Researcher: A tryptophan lies on one strand of the target site, with phenylalanines and arginines on neighboring strands. The protein is acetolactate synthase from Rhodobacterales, possibly a single domain of it, and the binder is a nanobody.

Target sequence: MVPVPSGQHVELTEVLLDDTPGETWARFRFVAPQIARDGGDISYETAIADMDALCRGLILPYLEEYDLDPRRIVISLSDRDVPFGAADPDATQFFEAYRPNAADCIWEEF

Starting nanobody: DVQLVESGGGLVQPGGSLRLSCAASESLSGQDAMAWYRQGPGEQRELVAVINYYGRTLYADSVKGRFTISRDNAKNMVYLLMSNLRPEDTAVYYCNRMGGGPWGQGTQVTVSS

This is the structural model for those sequences.
């Protein structure tokens, strides 16, 4: 269980380095049952703050500890365990991407 | 797994326009974000544009103002409207889920005078 601003239950299930986009993406994959469309009470807007906190509080230290230097961090939250690359029409999943910058996570926007 | 099929590529003159389509074989799961990528001759694949399920978009600096990504969730379609095309836009274009998955065959875009 990893603490986040909303207080929801969040567990890190997988860390992947993915070069297929043409640069190294570090994918941090979490299960967060409370984001479920049916029965959950955590909205995407609430989960944005949680993902920001995970990036700064957990992921940046992880990258430093393991000497990883990815171009992007991709956080996924899923209400259930969905294998990487698989599709599950019943699952709720939220994704955010960040560029790591020393001690910060830069949210890319347009 | 969801299969994605790219189409709409072709040969076009500089300054021209093309609209690429990405058809999903079944309903996109999990409110997934979709992306277009491209790979030029001898180049690595690069991200071109992203659109999430709620309609938020992100573009590579090299294509901002010229390309527009859009999606039709009812038809399981994602589109890339390319305008003011340049020779450096020549590439194989791929769509894929931001959540990951197998890469398709892509669709070739060639910009040549």

Modeller: Every structure and outcome here is computed, and none has been checked by experiment. Numbering is sequential along each chain, not an antibody scheme. Initially, binder M98 rests against that tryptophan, target W25, and hydrogen-bonds through its backbone to target R27.

Researcher: What does L58G/Y59L do in CDR2?

Modeller: Predicted binding is about the same, so the starting design stays the running best. Both binder positions largely let go of target F110, while binder N52 gains a hydrogen bond to target Y44 and binder L47 reaches target R72. Those gains may offset the loss.

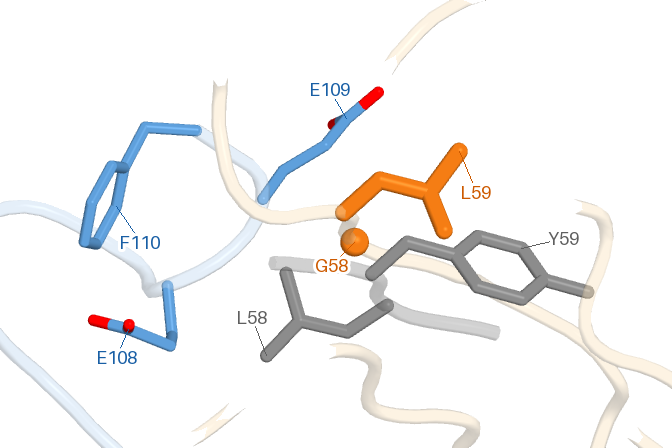
L58G/Y59L beside target E108, E109 and F110, with old side chains gray, new ones orange and target residues blue. Dashes in these pictures mark polar contacts in a single prediction; the discussion ignores those that don't recur across predictions.

Researcher: And G30R/M98R, in CDR1 and CDR3?

Modeller: The calculation heavily disfavors it and finds no reliable placement. Binder G30 had a backbone hydrogen bond with target Q93, and M98 covered target W25. This candidate cannot show which arginine is responsible.

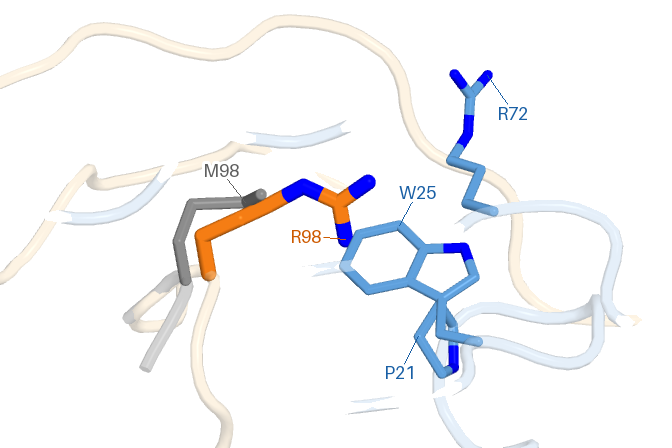
M98R laid onto the earlier pose, near target P21, W25 and R72.

Researcher: What about G100R in CDR3?

Modeller: Predicted binding is much weaker, with no dependable pose. The glycine only grazes target R27, F84 and G85. A long, positive side chain may lack room there, and would approach a like charge.

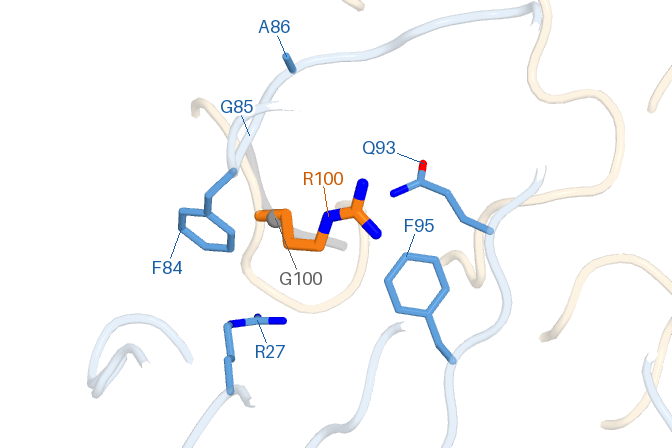
G100R laid onto the earlier pose, near target R27, F84, G85 and F95.

Researcher: How does G30D/Y59K fare?

Modeller: The modelled interaction is essentially unchanged, and neither swap is kept. Binder D30 trades the backbone bond to target Q93 for a salt bridge with target R37, while K59 only brushes target F110. Binder N52 adds hydrogen bonds to target Y44 and E96, so gains and losses seem to balance.

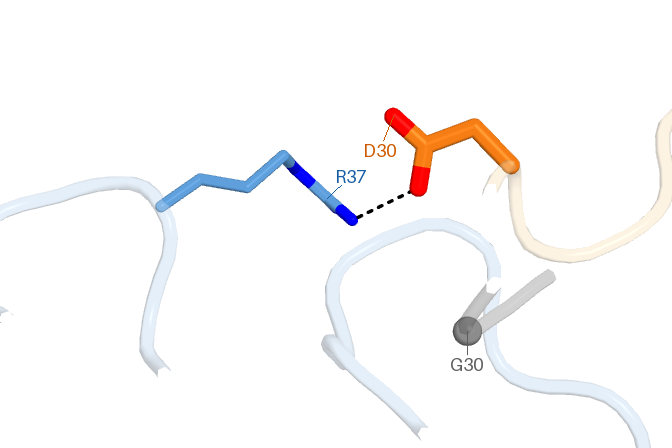
G30D near target R37, with the old binder laid onto the new pose.

Researcher: What happens with G101Q in CDR3?

Modeller: It is disfavored by the calculation, and its placement is uncertain. Binder G101 skims target G85, so glutamine may crowd that loop or restrict the bend of CDR3.

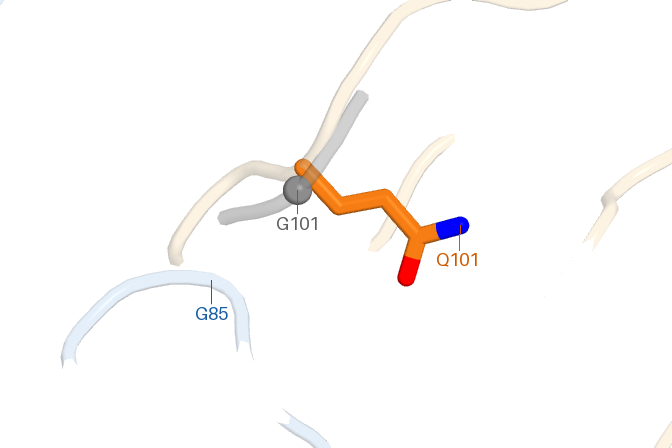
G101Q laid onto the earlier pose, beside target G85.

Researcher: And E26F/G99S, in CDR1 and CDR3?

Modeller: Predicted binding is stronger, making this the running best. Binder E26 had no lasting contact, whereas F26 lies against target A87. Binder S99 settles on target F95, which glycine only grazed, and binder V2 reaches target A86. Closer nonpolar contact is a plausible reason, though neither swap can be credited alone.

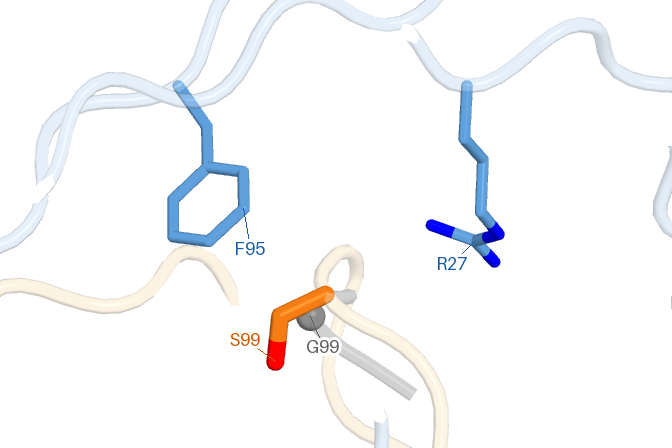
G99S beside target R27 and F95.

Researcher: What does Q31Y/N52W do on top of that?

Modeller: The modelled interaction gets stronger, and both swaps carry forward. In CDR1, Y31 keeps glutamine's contact with target F94 and extends to target R37 and T92. In CDR2, W52 gives up asparagine's contacts with target Y44 and F110, but leans on target F95 and hydrogen-bonds to its backbone. Binder V50 also leaves F110. Broad rings probably suit this aromatic strand, although their separate contributions are unknown.

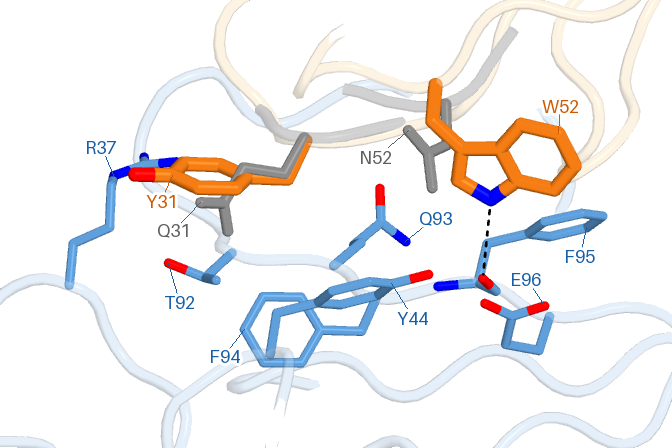
Q31Y/N52W among target R37, Y44, T92, F94 and F95.

Researcher: What about G100N?

Modeller: Predicted binding is weaker. Asparagine hydrogen-bonds to target T20 and presses on target F84, more than glycine did, but binder Y37 loses target W25. As arginine also fared poorly, this position may need glycine's small size or flexibility.

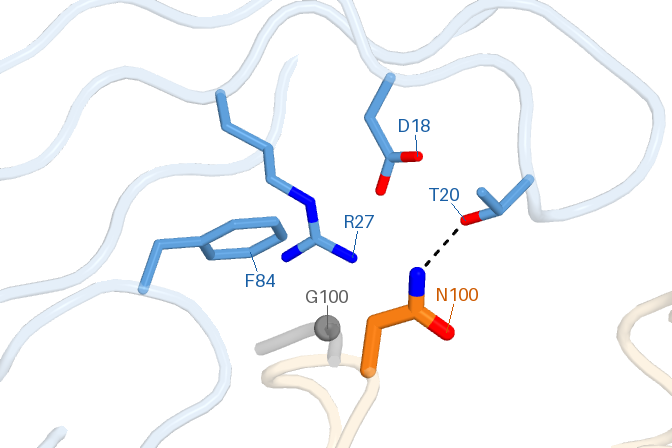
G100N near target D18, T20, R27 and F84.

Researcher: And S27Y in CDR1?

Modeller: The calculation favors it, and it joins the running best. Neither serine nor tyrosine touches the target consistently, so the effect is presumably indirect. Binder Y31 gains target Y44, D32 gains target F95, and W52 hydrogen-bonds to target E108. Meanwhile binder L47 leaves target W25, and R56 loses its salt bridge with target E96.

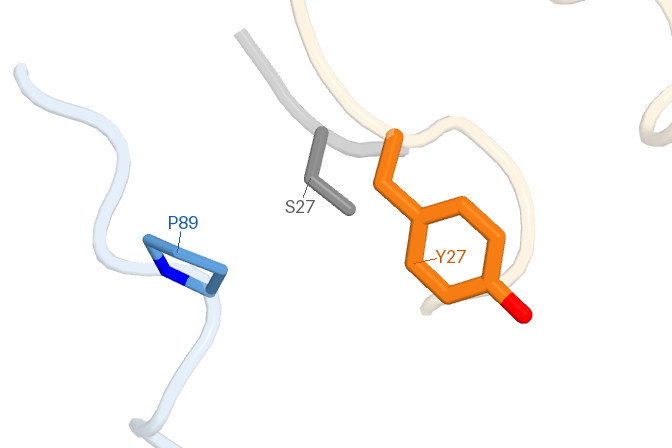
S27Y with target P89.

Researcher: How does M98F fare?

Modeller: The modelled interaction gets weaker. Phenylalanine keeps target W25 and the backbone bond to target R27, but exchanges target F95 for A97. Binder W52, Y54 and R56 also lose contacts with target E108. A rigid ring may fit here less well than flexible methionine.

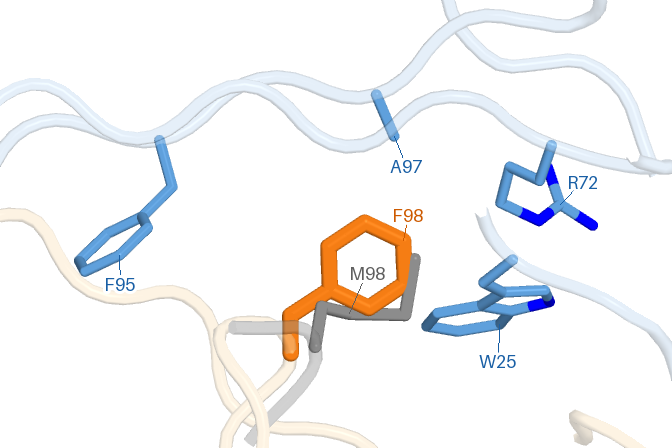
M98F among target W25, R72, F95 and A97.

Researcher: What about P102I in CDR3?

Modeller: It is sharply disfavored by the calculation. Isoleucine lies along target G85, A86 and A87, where proline only skimmed G85. Yet binder W52 and Y54 lose target E108, as W52 returns to the target F95 backbone and R56 to target E96. Extra local contact apparently cannot pay for that rearrangement.

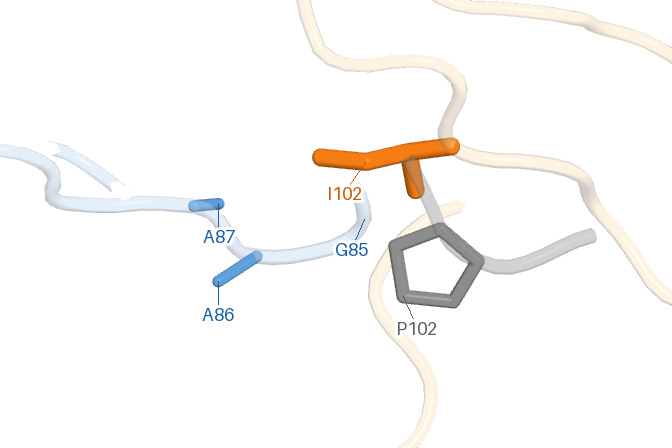
P102I beside target G85, A86 and A87, with the old binder laid onto the new pose.

Researcher: And G100D?

Modeller: Predicted binding is far weaker, even though aspartate forms a salt bridge with target R29 and rests on target F84. Binder D32 loses target F95, and W52 loses target E108. Positive, neutral and negative replacements all do worse than glycine, suggesting that space or backbone shape matters more than charge.

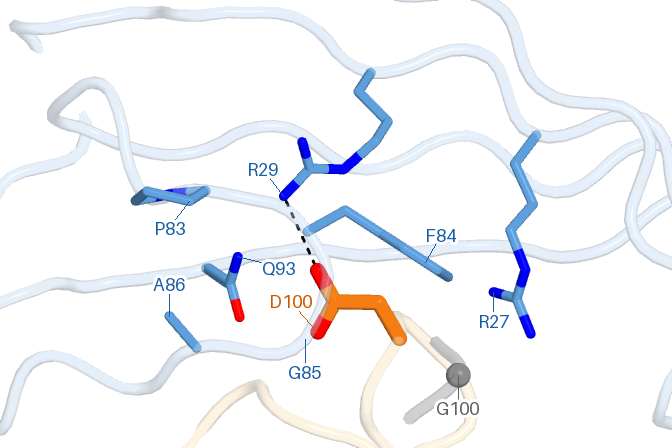
G100D near target R27, R29, F84 and G85.

Researcher: What does P102T do?

Modeller: The modelled interaction gets much weaker. Threonine makes no lasting contact, and binder D32 and W52 lose target F95 and E108 respectively. Since isoleucine adds contact and also suffers, proline's value probably lies in constraining the CDR3 backbone.

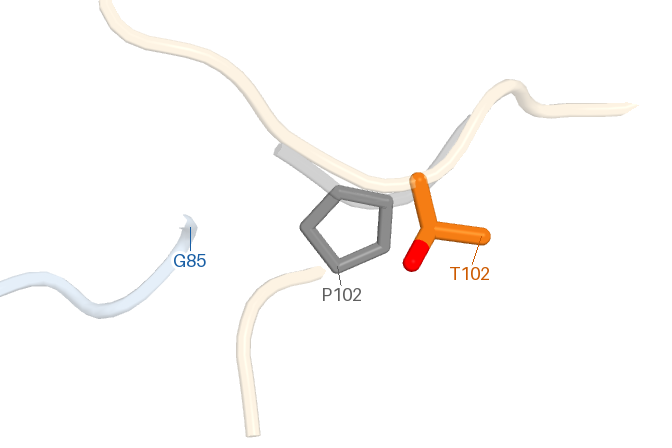
P102T beside target G85.

Researcher: And F26E/P102T together?

Modeller: The calculation strongly disfavors the pair, and the pose moves. Binder F26 was by now only brushing target A87; E26 brushes target P89 instead, and T102 grazes target G85. Binder W52 again loses target E108. P102T alone already costs heavily, so this says little about position 26.

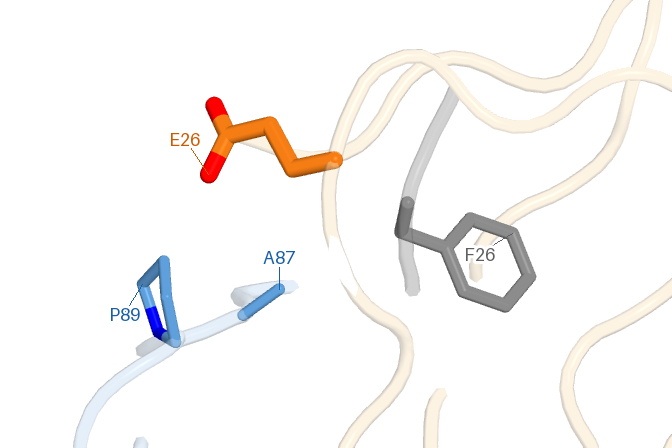
F26E near target A87 and P89.

Researcher: What about G30S/M98F?

Modeller: Predicted binding is much weaker. Binder position 30 has no consistent contact before or after, while F98 again trades target F95 for A97, and W52 loses target E108. The drop exceeds that for M98F alone, so serine may add a penalty, which its contacts don't explain.

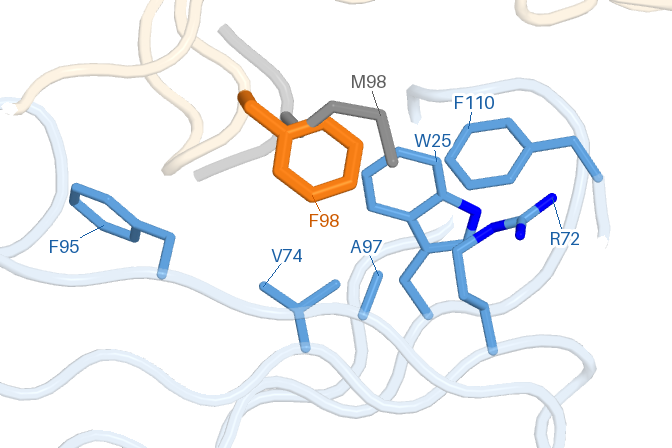
M98F among target W25, R72, V74, F95, A97 and F110.

Researcher: And M98R by itself?

Modeller: The modelled interaction gets far weaker, with no trustworthy placement. Methionine spans target W25 and F95, a nonpolar patch that probably accommodates a charge poorly, especially near target R72. This swap could also account for the G30R/M98R result.

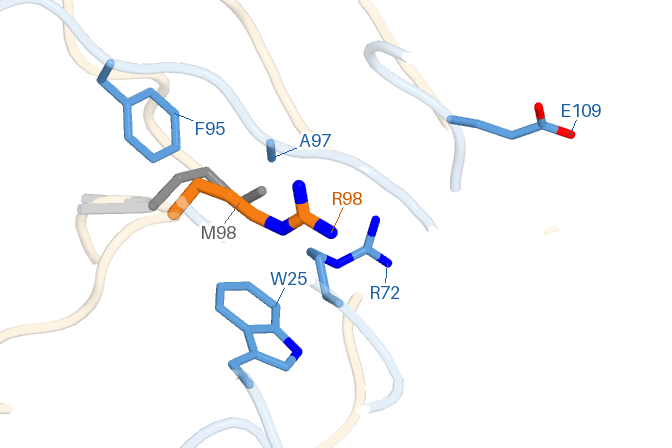
M98R laid onto the earlier pose, near target W25, R72 and F95.

Researcher: Which design comes out best overall?

Modeller: The one carrying E26F/S27Y/Q31Y/N52W/G99S. Its predicted binding is much stronger than the starting design's, though confidence in the interface is only moderate.

Final nanobody: DVQLVESGGGLVQPGGSLRLSCAASFYLSGYDAMAWYRQGPGEQRELVAVIWYYGRTLYADSVKGRFTISRDNAKNMVYLLMSNLRPEDTAVYYCNRMSGGPWGQGTQVTVSS

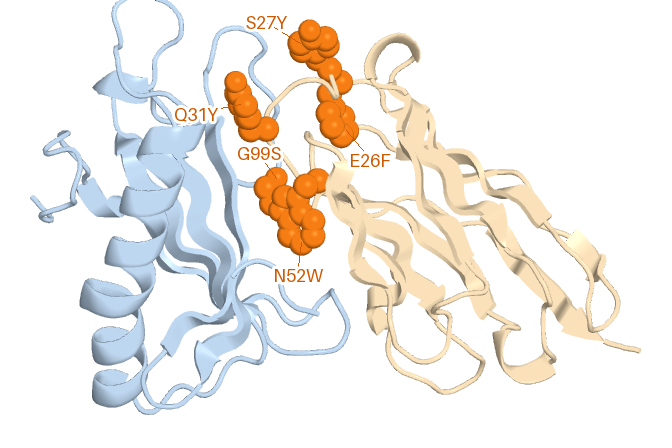
The final complex, with the target pale blue, the binder pale orange and side chains that differ from the start as orange spheres.

Researcher: What does this target want from a binder?

Modeller: The predictions favor a flexible, nonpolar methionine at binder 98 across target W25 and F95, with a small serine at 99. Both bond through their backbones to target R27. Aromatics are favored at binder 31, against target Y44 and F94, and at 52, where tryptophan joins Y54 and R56 in hydrogen-bonding to target E108. Aromatics at binder 26 and 27 belong to favored candidates too, despite little direct contact.

Around these, binder Y37 and W103 cover target P21, W103 bonds to target T20, and R97 bonds to the target G85 backbone. Binder L47, L58 and A60 meet target F110, although positions 58 and 59 tolerated change in the starting design.

The predictions favor keeping binder G100, G101 and P102, and avoiding arginine or phenylalanine at 98. New contacts at positions 100 and 102 come with weaker predicted binding, so an added bond is worth little if the rest of the interface is disturbed.